# Substitutions in a minibinder against a VOC domain-containing protein

The starting design is a helical minibinder of 66 residues that rests against the strands, loops and C-terminal helix of its target, a VOC domain-containing protein. All structures and changes in binding described here are computed, and none has been checked by experiment.

Target sequence: MEKLPMFQNLHHICIVVRDIEKAVDYYESIGVGPWTDFPPMEAYELDGYDRPAFLKMRYKFANIDNAQLQLCQPGDGDTPQRRFLETRGEGVFHLGFAVESCDKAEEQAASAGLDVLARGRLDDRSGFTYFKTVNEGAGVTLEVRAPSTKAAQGIKS

Starting design: SEIERTVQEMYDNYIETANDLYADFGFTEEDLKNPALYNPASELAEDLFDAKFLFRREVRDFLRSQ

Binder helix 4 supplies most of the interface. It begins beside target P39 and F61, lays F49 and F53 on the surface around target H11, and brings L54 against target P147, A152 and I155. Binder helix 1 lies along the target helix that runs from K150 to I155. Each variant is made from and compared with the parent sequence, meaning the best design up to that point.

## L54H

With L54H, the modelled interface deteriorates sharply. In the parent, this helix 4 leucine sits among the nonpolar target residues P147, A152 and I155. Histidine is flatter and more polar, and probably suits that patch poorly, although the variant cannot be placed reliably enough to show its contacts. L54 is retained.

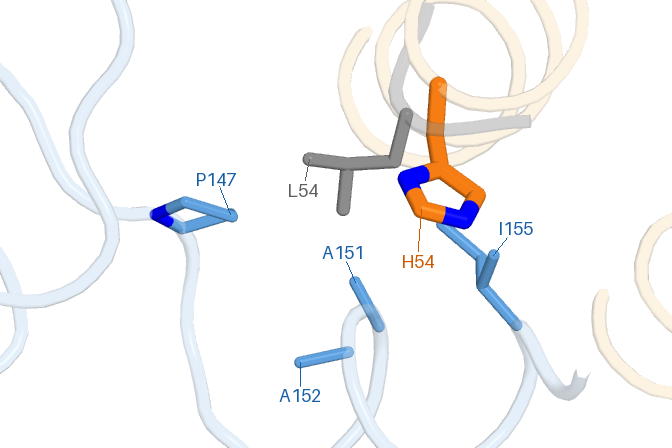
Binder L54H beside target P147, A152 and I155, with the old side chain in gray, the new one in orange and target residues in blue. These views use one predicted model apiece and draw its polar contacts as dashes; the text follows the consensus of the predictions, so the two can differ.

## L21M and D24S

The modelled interface deteriorates when L21M and D24S are combined in helix 1. Both parent residues lie against target K150, and D24 also forms a salt bridge with it. Serine cannot supply that charge, and methionine is more flexible than leucine. The variant's binding mode is uncertain, and either substitution could be responsible. Neither is kept.

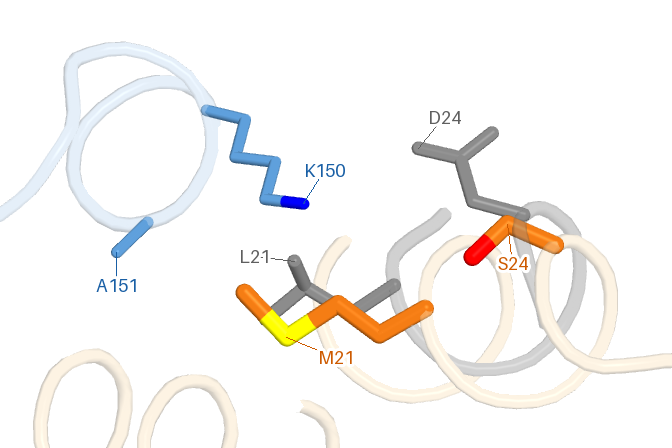
Binder L21M and D24S with target K150 and A151.

## D50N

D50N causes the modelled interface to deteriorate. From the middle of helix 4, D50 makes a hydrogen bond to target H11, pairs with target R145 and touches target P147. Asparagine has nearly the same shape but is neutral, which suggests that the charge matters, though no dependable structure of the variant is obtained. The parent stands.

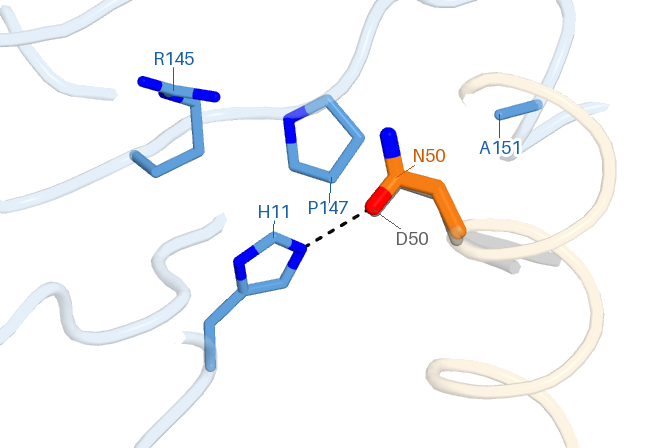
Binder D50N with target H11, R145 and P147.

## D47W

A large deterioration of the modelled interface follows D47W. The parent aspartate, on helix 4, hydrogen-bonds to target S148 and rests on target A151. An indole ring probably needs more room than this site offers, and it cannot accept a hydrogen bond as a carboxylate does. Its placement remains unresolved, and D47 stays.

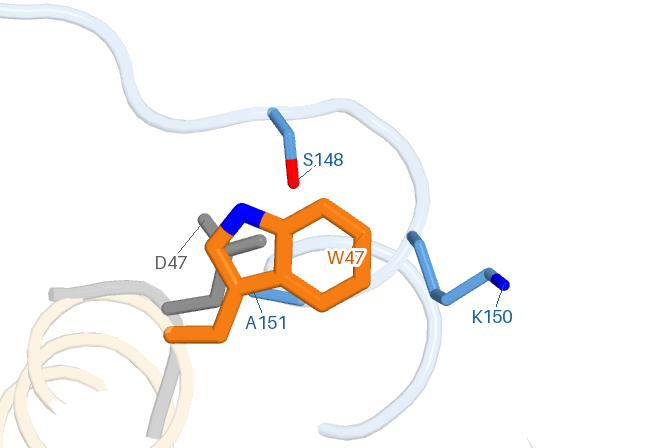
Binder D47W with target S148, K150 and A151.

## D50T

The modelled interface deteriorates with D50T. Threonine offers a hydroxyl group but no charge to pair with target R145, and its branched side chain is less suited to a helix. Whether it reaches target H11 is unknown, because the complex is poorly defined. Since asparagine also fares worse, loss of charge is the simplest shared explanation. D50 is kept.

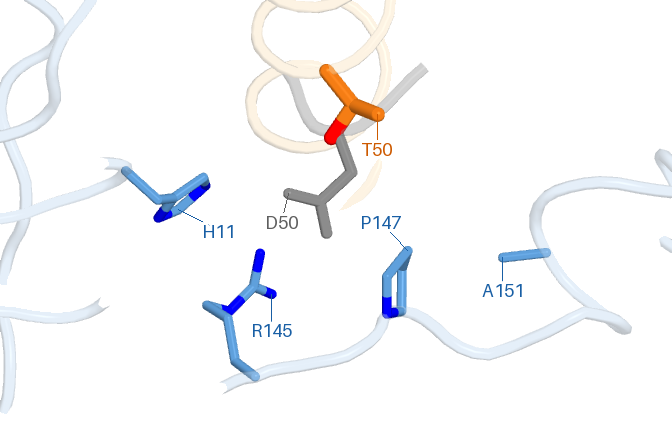
Binder D50T with target H11, R145 and P147.

## T17W and F55I

Together, T17W and F55I make the modelled interface deteriorate severely. T17 in helix 1 fits against target A151 and Q153 and hydrogen-bonds to the backbone of target G154, whereas F55 in helix 4 only grazes target I155. Crowding by tryptophan is a plausible cause, but the substitutions are not separated and the variant has no trustworthy placement. Both are discarded.

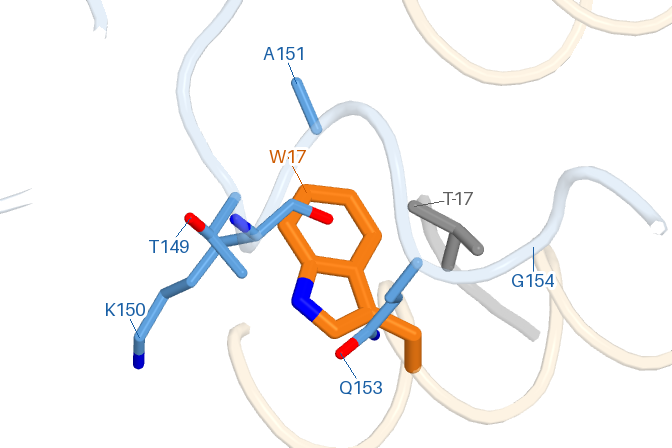
Binder T17W, overlaid on the earlier design's pose, with target A151, Q153 and G154.

## E46Q

E46Q improves the modelled interface. The parent glutamate on helix 4 touches target P39 and F61, hydrogen-bonds to target Q68 and forms a salt bridge with target R145. Glutamine keeps only the bond to Q68, so the contacts alone do not explain the gain. One possibility is that a neutral amide is easier to shield from water beside these nonpolar residues. This variant becomes the parent sequence.

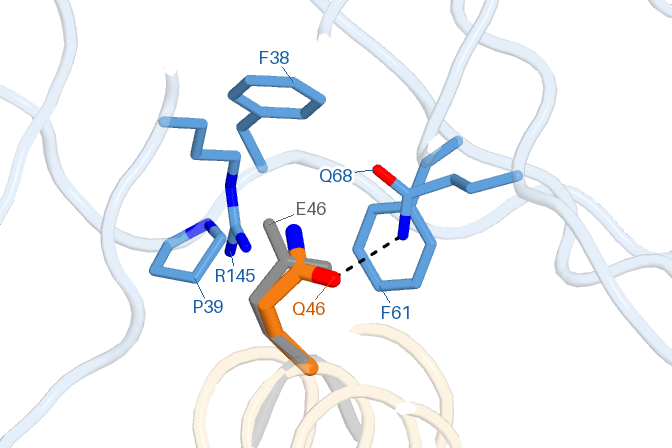
Binder E46Q with target P39, F61, Q68 and R145.

## F55M

F55M leaves the modelled interface essentially unchanged. Methionine, like phenylalanine, makes only glancing contact with target I155. Nearby, binder A51 comes to rest on target A151 without evident benefit. Position 55 seems peripheral enough to accept either nonpolar side chain, and the parent keeps F55.

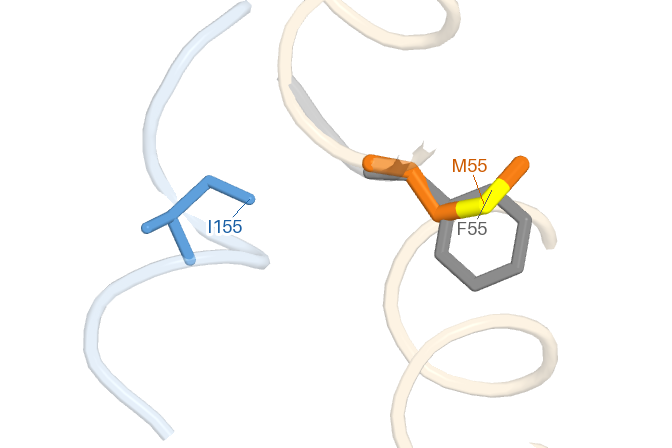
Binder F55M with target I155.

## A45F

The modelled interface deteriorates greatly with A45F. The methyl group of A45, early in helix 4, lies directly against target F61. A phenyl ring in that space would probably push the helix away from the target, although the variant yields no reliable arrangement to confirm this. A45 is retained.

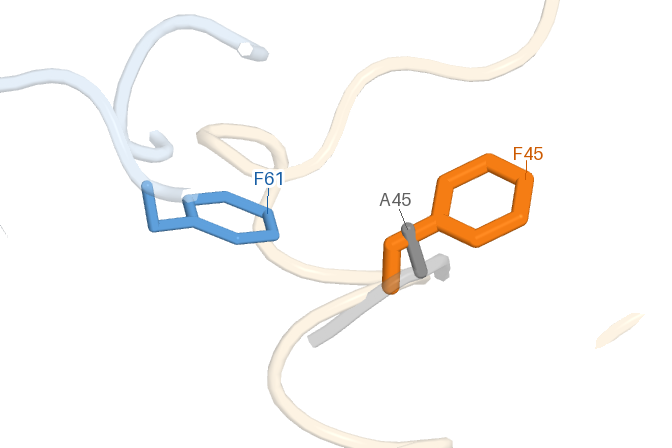
Binder A45F, overlaid on the earlier design's pose, with target F61.

## N39D and Q46E

When N39D accompanies Q46E, the modelled interface deteriorates sharply. Binder N39, in helix 3, lies against target D37 and hydrogen-bonds to both its backbone and its side chain. Aspartate makes no lasting contact there, plausibly because the carboxylates repel. The restored E46 keeps the bond to target Q68 and touches target P39. Glutamate alone is already less favorable than glutamine, but the larger loss here suggests that N39D adds a cost. Neither is adopted.

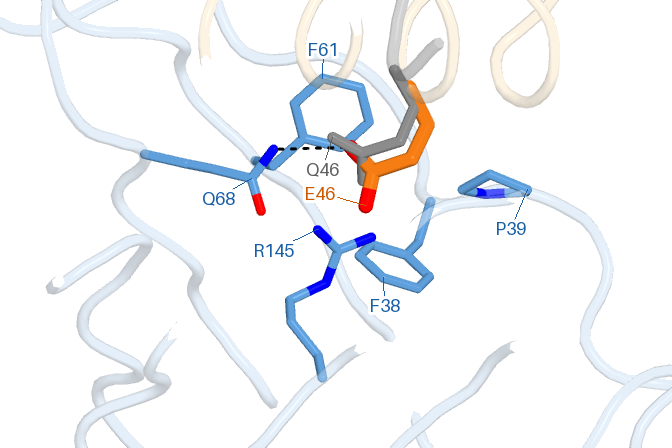
Binder Q46E with target P39, F61, Q68 and R145.

## Q46K

Q46K brings a severe deterioration of the modelled interface. Glutamine hydrogen-bonds to target Q68, while the contacts of lysine cannot be assigned with confidence. Lysine is longer and would bring a positive charge near target R145. With both glutamate and lysine ranking below glutamine, the site appears to prefer a neutral polar group. Q46 stays.

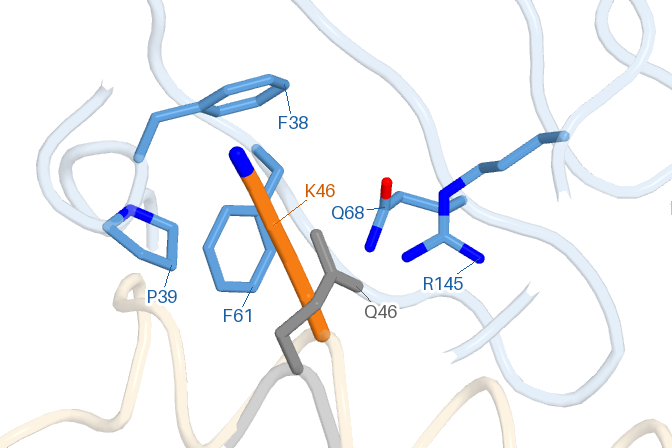
Binder Q46K, overlaid on the earlier design's pose, with target P39, F61, Q68 and R145.

## D47N

The modelled interface holds steady with D47N. Asparagine preserves both the hydrogen bond to target S148 and the contact with target A151. Read alongside D47W, this suggests that position 47 depends on compact size and hydrogen bonding more than on charge, in contrast to position 50. The substitution is not carried forward.

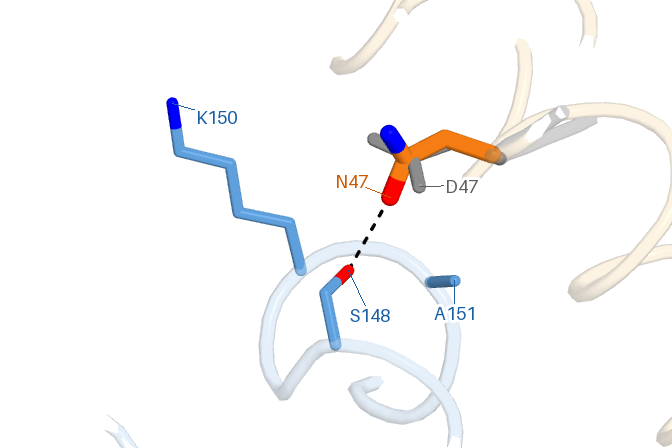
Binder D47N with target S148, K150 and A151.

## D24E

D24E makes no appreciable difference to the modelled interface. In the current parent, D24 meets target K150 only through a salt bridge. The longer glutamate maintains that pairing and also lies against the lysine, but the added contact brings no evident advantage. D24 remains.

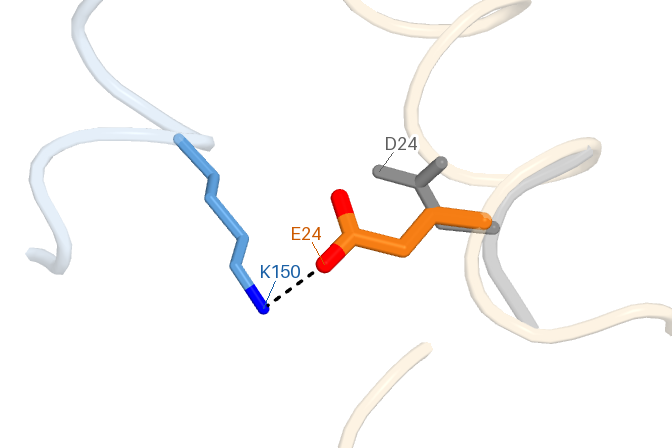
Binder D24E with target K150.

## Y38R

With Y38R, the modelled interface improves greatly. Tyrosine at this helix 3 position touches target P34, and arginine reaches both P34 and T36 in the same loop. Binder Q46 also settles against target P39 and F61. The long, flexible side chain may follow the loop better than a rigid ring and let helix 4 seat more closely, since no salt bridge appears that would explain the gain. Y38R joins E46Q in the parent sequence.

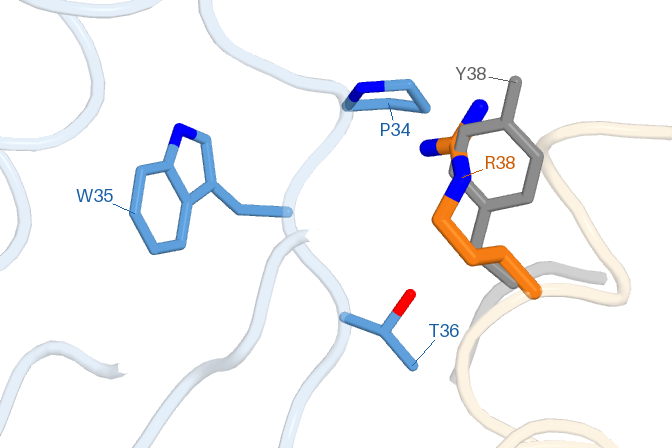
Binder Y38R with target P34, W35 and T36.

## D24Q and F53Q

The modelled interface deteriorates steeply on combining D24Q with F53Q. The first removes the charge that pairs with target K150. The second puts a polar amide in place of the helix 4 ring that covers target N9, L10, H11 and A98. Either loss could matter, and the variant's position on the target is too uncertain to distinguish them. The parent is unchanged.

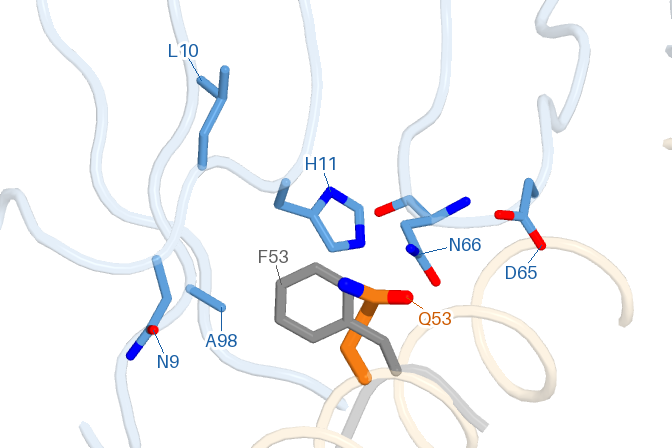
Binder F53Q, overlaid on the earlier design's pose, with target N9, L10, H11 and A98.

## R60N

After R60N, the modelled interface is much the same. R60, toward the end of helix 4, hydrogen-bonds to target N9, whereas the shorter asparagine has no persistent partner on the target. That bond probably contributes little, as is common at an edge where water can take its place. R60 is kept.

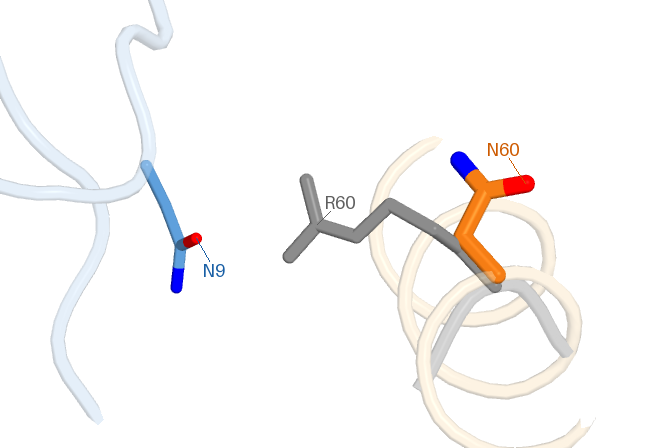
Binder R60N with target N9.

## N13R and R57V

N13R and R57V together improve the modelled interface. In helix 1, R13 keeps the contact that asparagine makes with target G154 and adds a hydrogen bond to its backbone. Arginine may suit this spot because carbonyl groups are often exposed at the end of a helix. In helix 4, V57 touches target N9 as arginine does, and binder K52 regains the starting design's hydrogen bond to the backbone of target D65. The gain cannot be assigned to either substitution alone, and both enter the parent sequence.

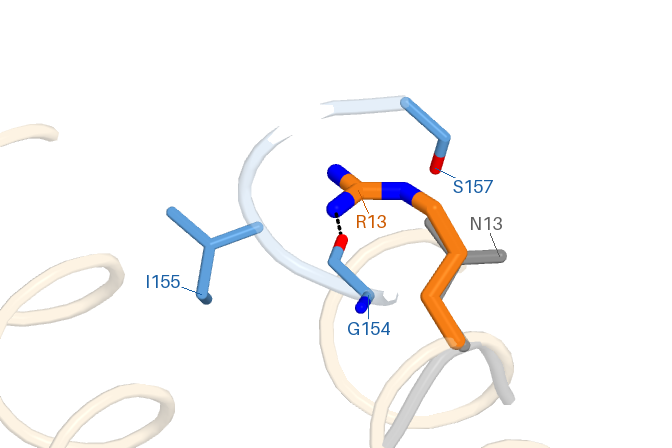
Binder N13R with target G154, I155 and S157.

## S42M and F53V

Pairing S42M with F53V makes the modelled interface deteriorate greatly. Near the start of helix 4, methionine extends serine's contact with target P39 to D37 and P40. Valine, however, retains only target H11, giving up N9, L10 and A98. Binder Q46 also leaves target P39 and F61, and binder R56 trades its hydrogen bond to the target backbone at D65 for bonds at L10 and N66. These changes suggest a shifted helix, which either substitution could cause. Neither is kept.

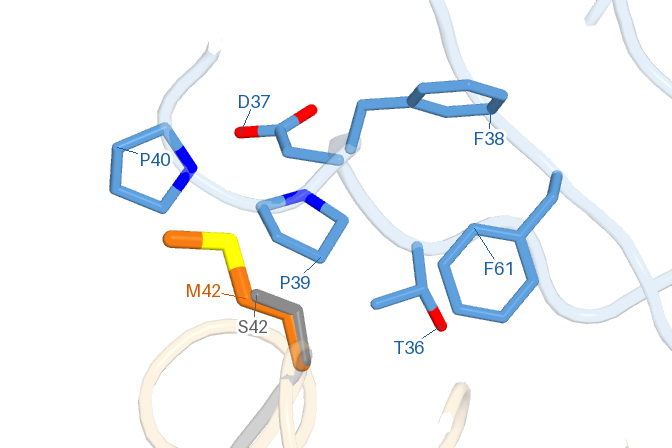
Binder S42M with target D37, P39 and P40.

## D24E in the current parent

Introduced into the present parent sequence, D24E again leaves the modelled interface about level. Glutamate preserves the salt bridge to target K150 and adds contact with that residue, as before. Similar results in both backgrounds suggest that either acidic side chain serves here. The parent keeps D24.

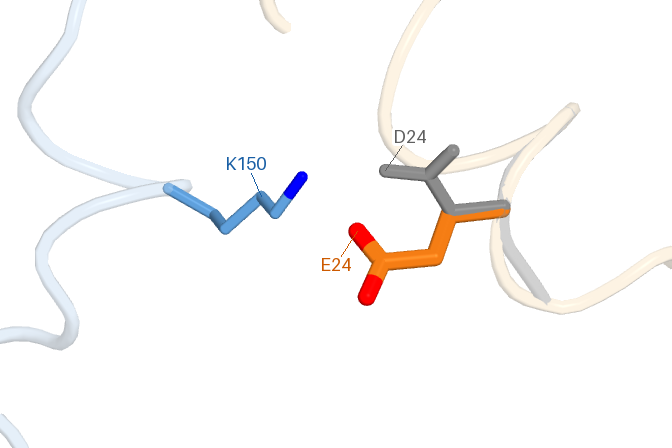
Binder D24E beside target K150.

## The final design

The best design carries N13R, Y38R, E46Q and R57V. Its modelled interface is greatly improved over that of the starting design and is predicted with confidence.

Final sequence: SEIERTVQEMYDRYIETANDLYADFGFTEEDLKNPALRNPASELAQDLFDAKFLFRVEVRDFLRSQ

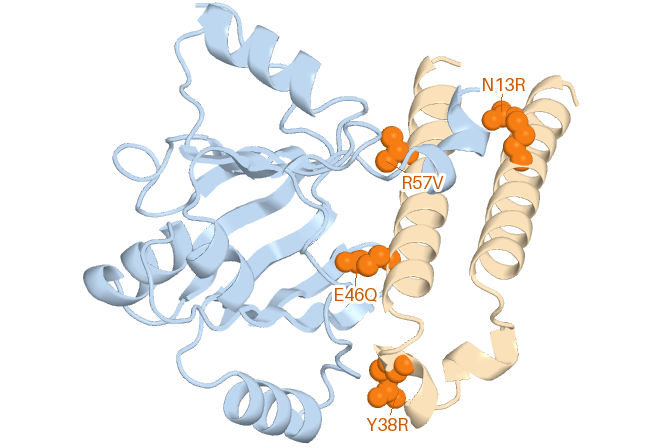
The whole final complex, with the target in pale blue, the binder in pale orange and the side chains that differ from the start as orange spheres.

## What the predictions favor

The predictions favor a binder that lays nonpolar side chains along helix 4: a small A45 against target F61, an aromatic F53 near target L10 and H11, and an aliphatic L54 among target P147, A152 and I155. The case for F53 rests on its contacts and on paired substitutions. Binder F49 also makes broad contact but is not varied.

Among the polar positions, the models prefer a negative charge at binder position 50, facing target R145, and neutral glutamine at 46, facing target Q68. Position 47 accepts aspartate or asparagine beside target S148, and position 24 accepts either acid beside target K150. At the edges, arginine is strongly favored at 38, along target P34 and T36, and arginine at 13 is favored together with valine at 57. Positions 55 and 60 tolerate methionine and asparagine, respectively.

The changes to avoid in the binder are large rings at 45 or 47, histidine at 54, a charge of either sign at 46 and loss of charge at 50. Paired substitutions also argue, less directly, against bulk at 17, an acid at 39 opposite target D37, a neutral residue at 24 and removal of the ring at 53.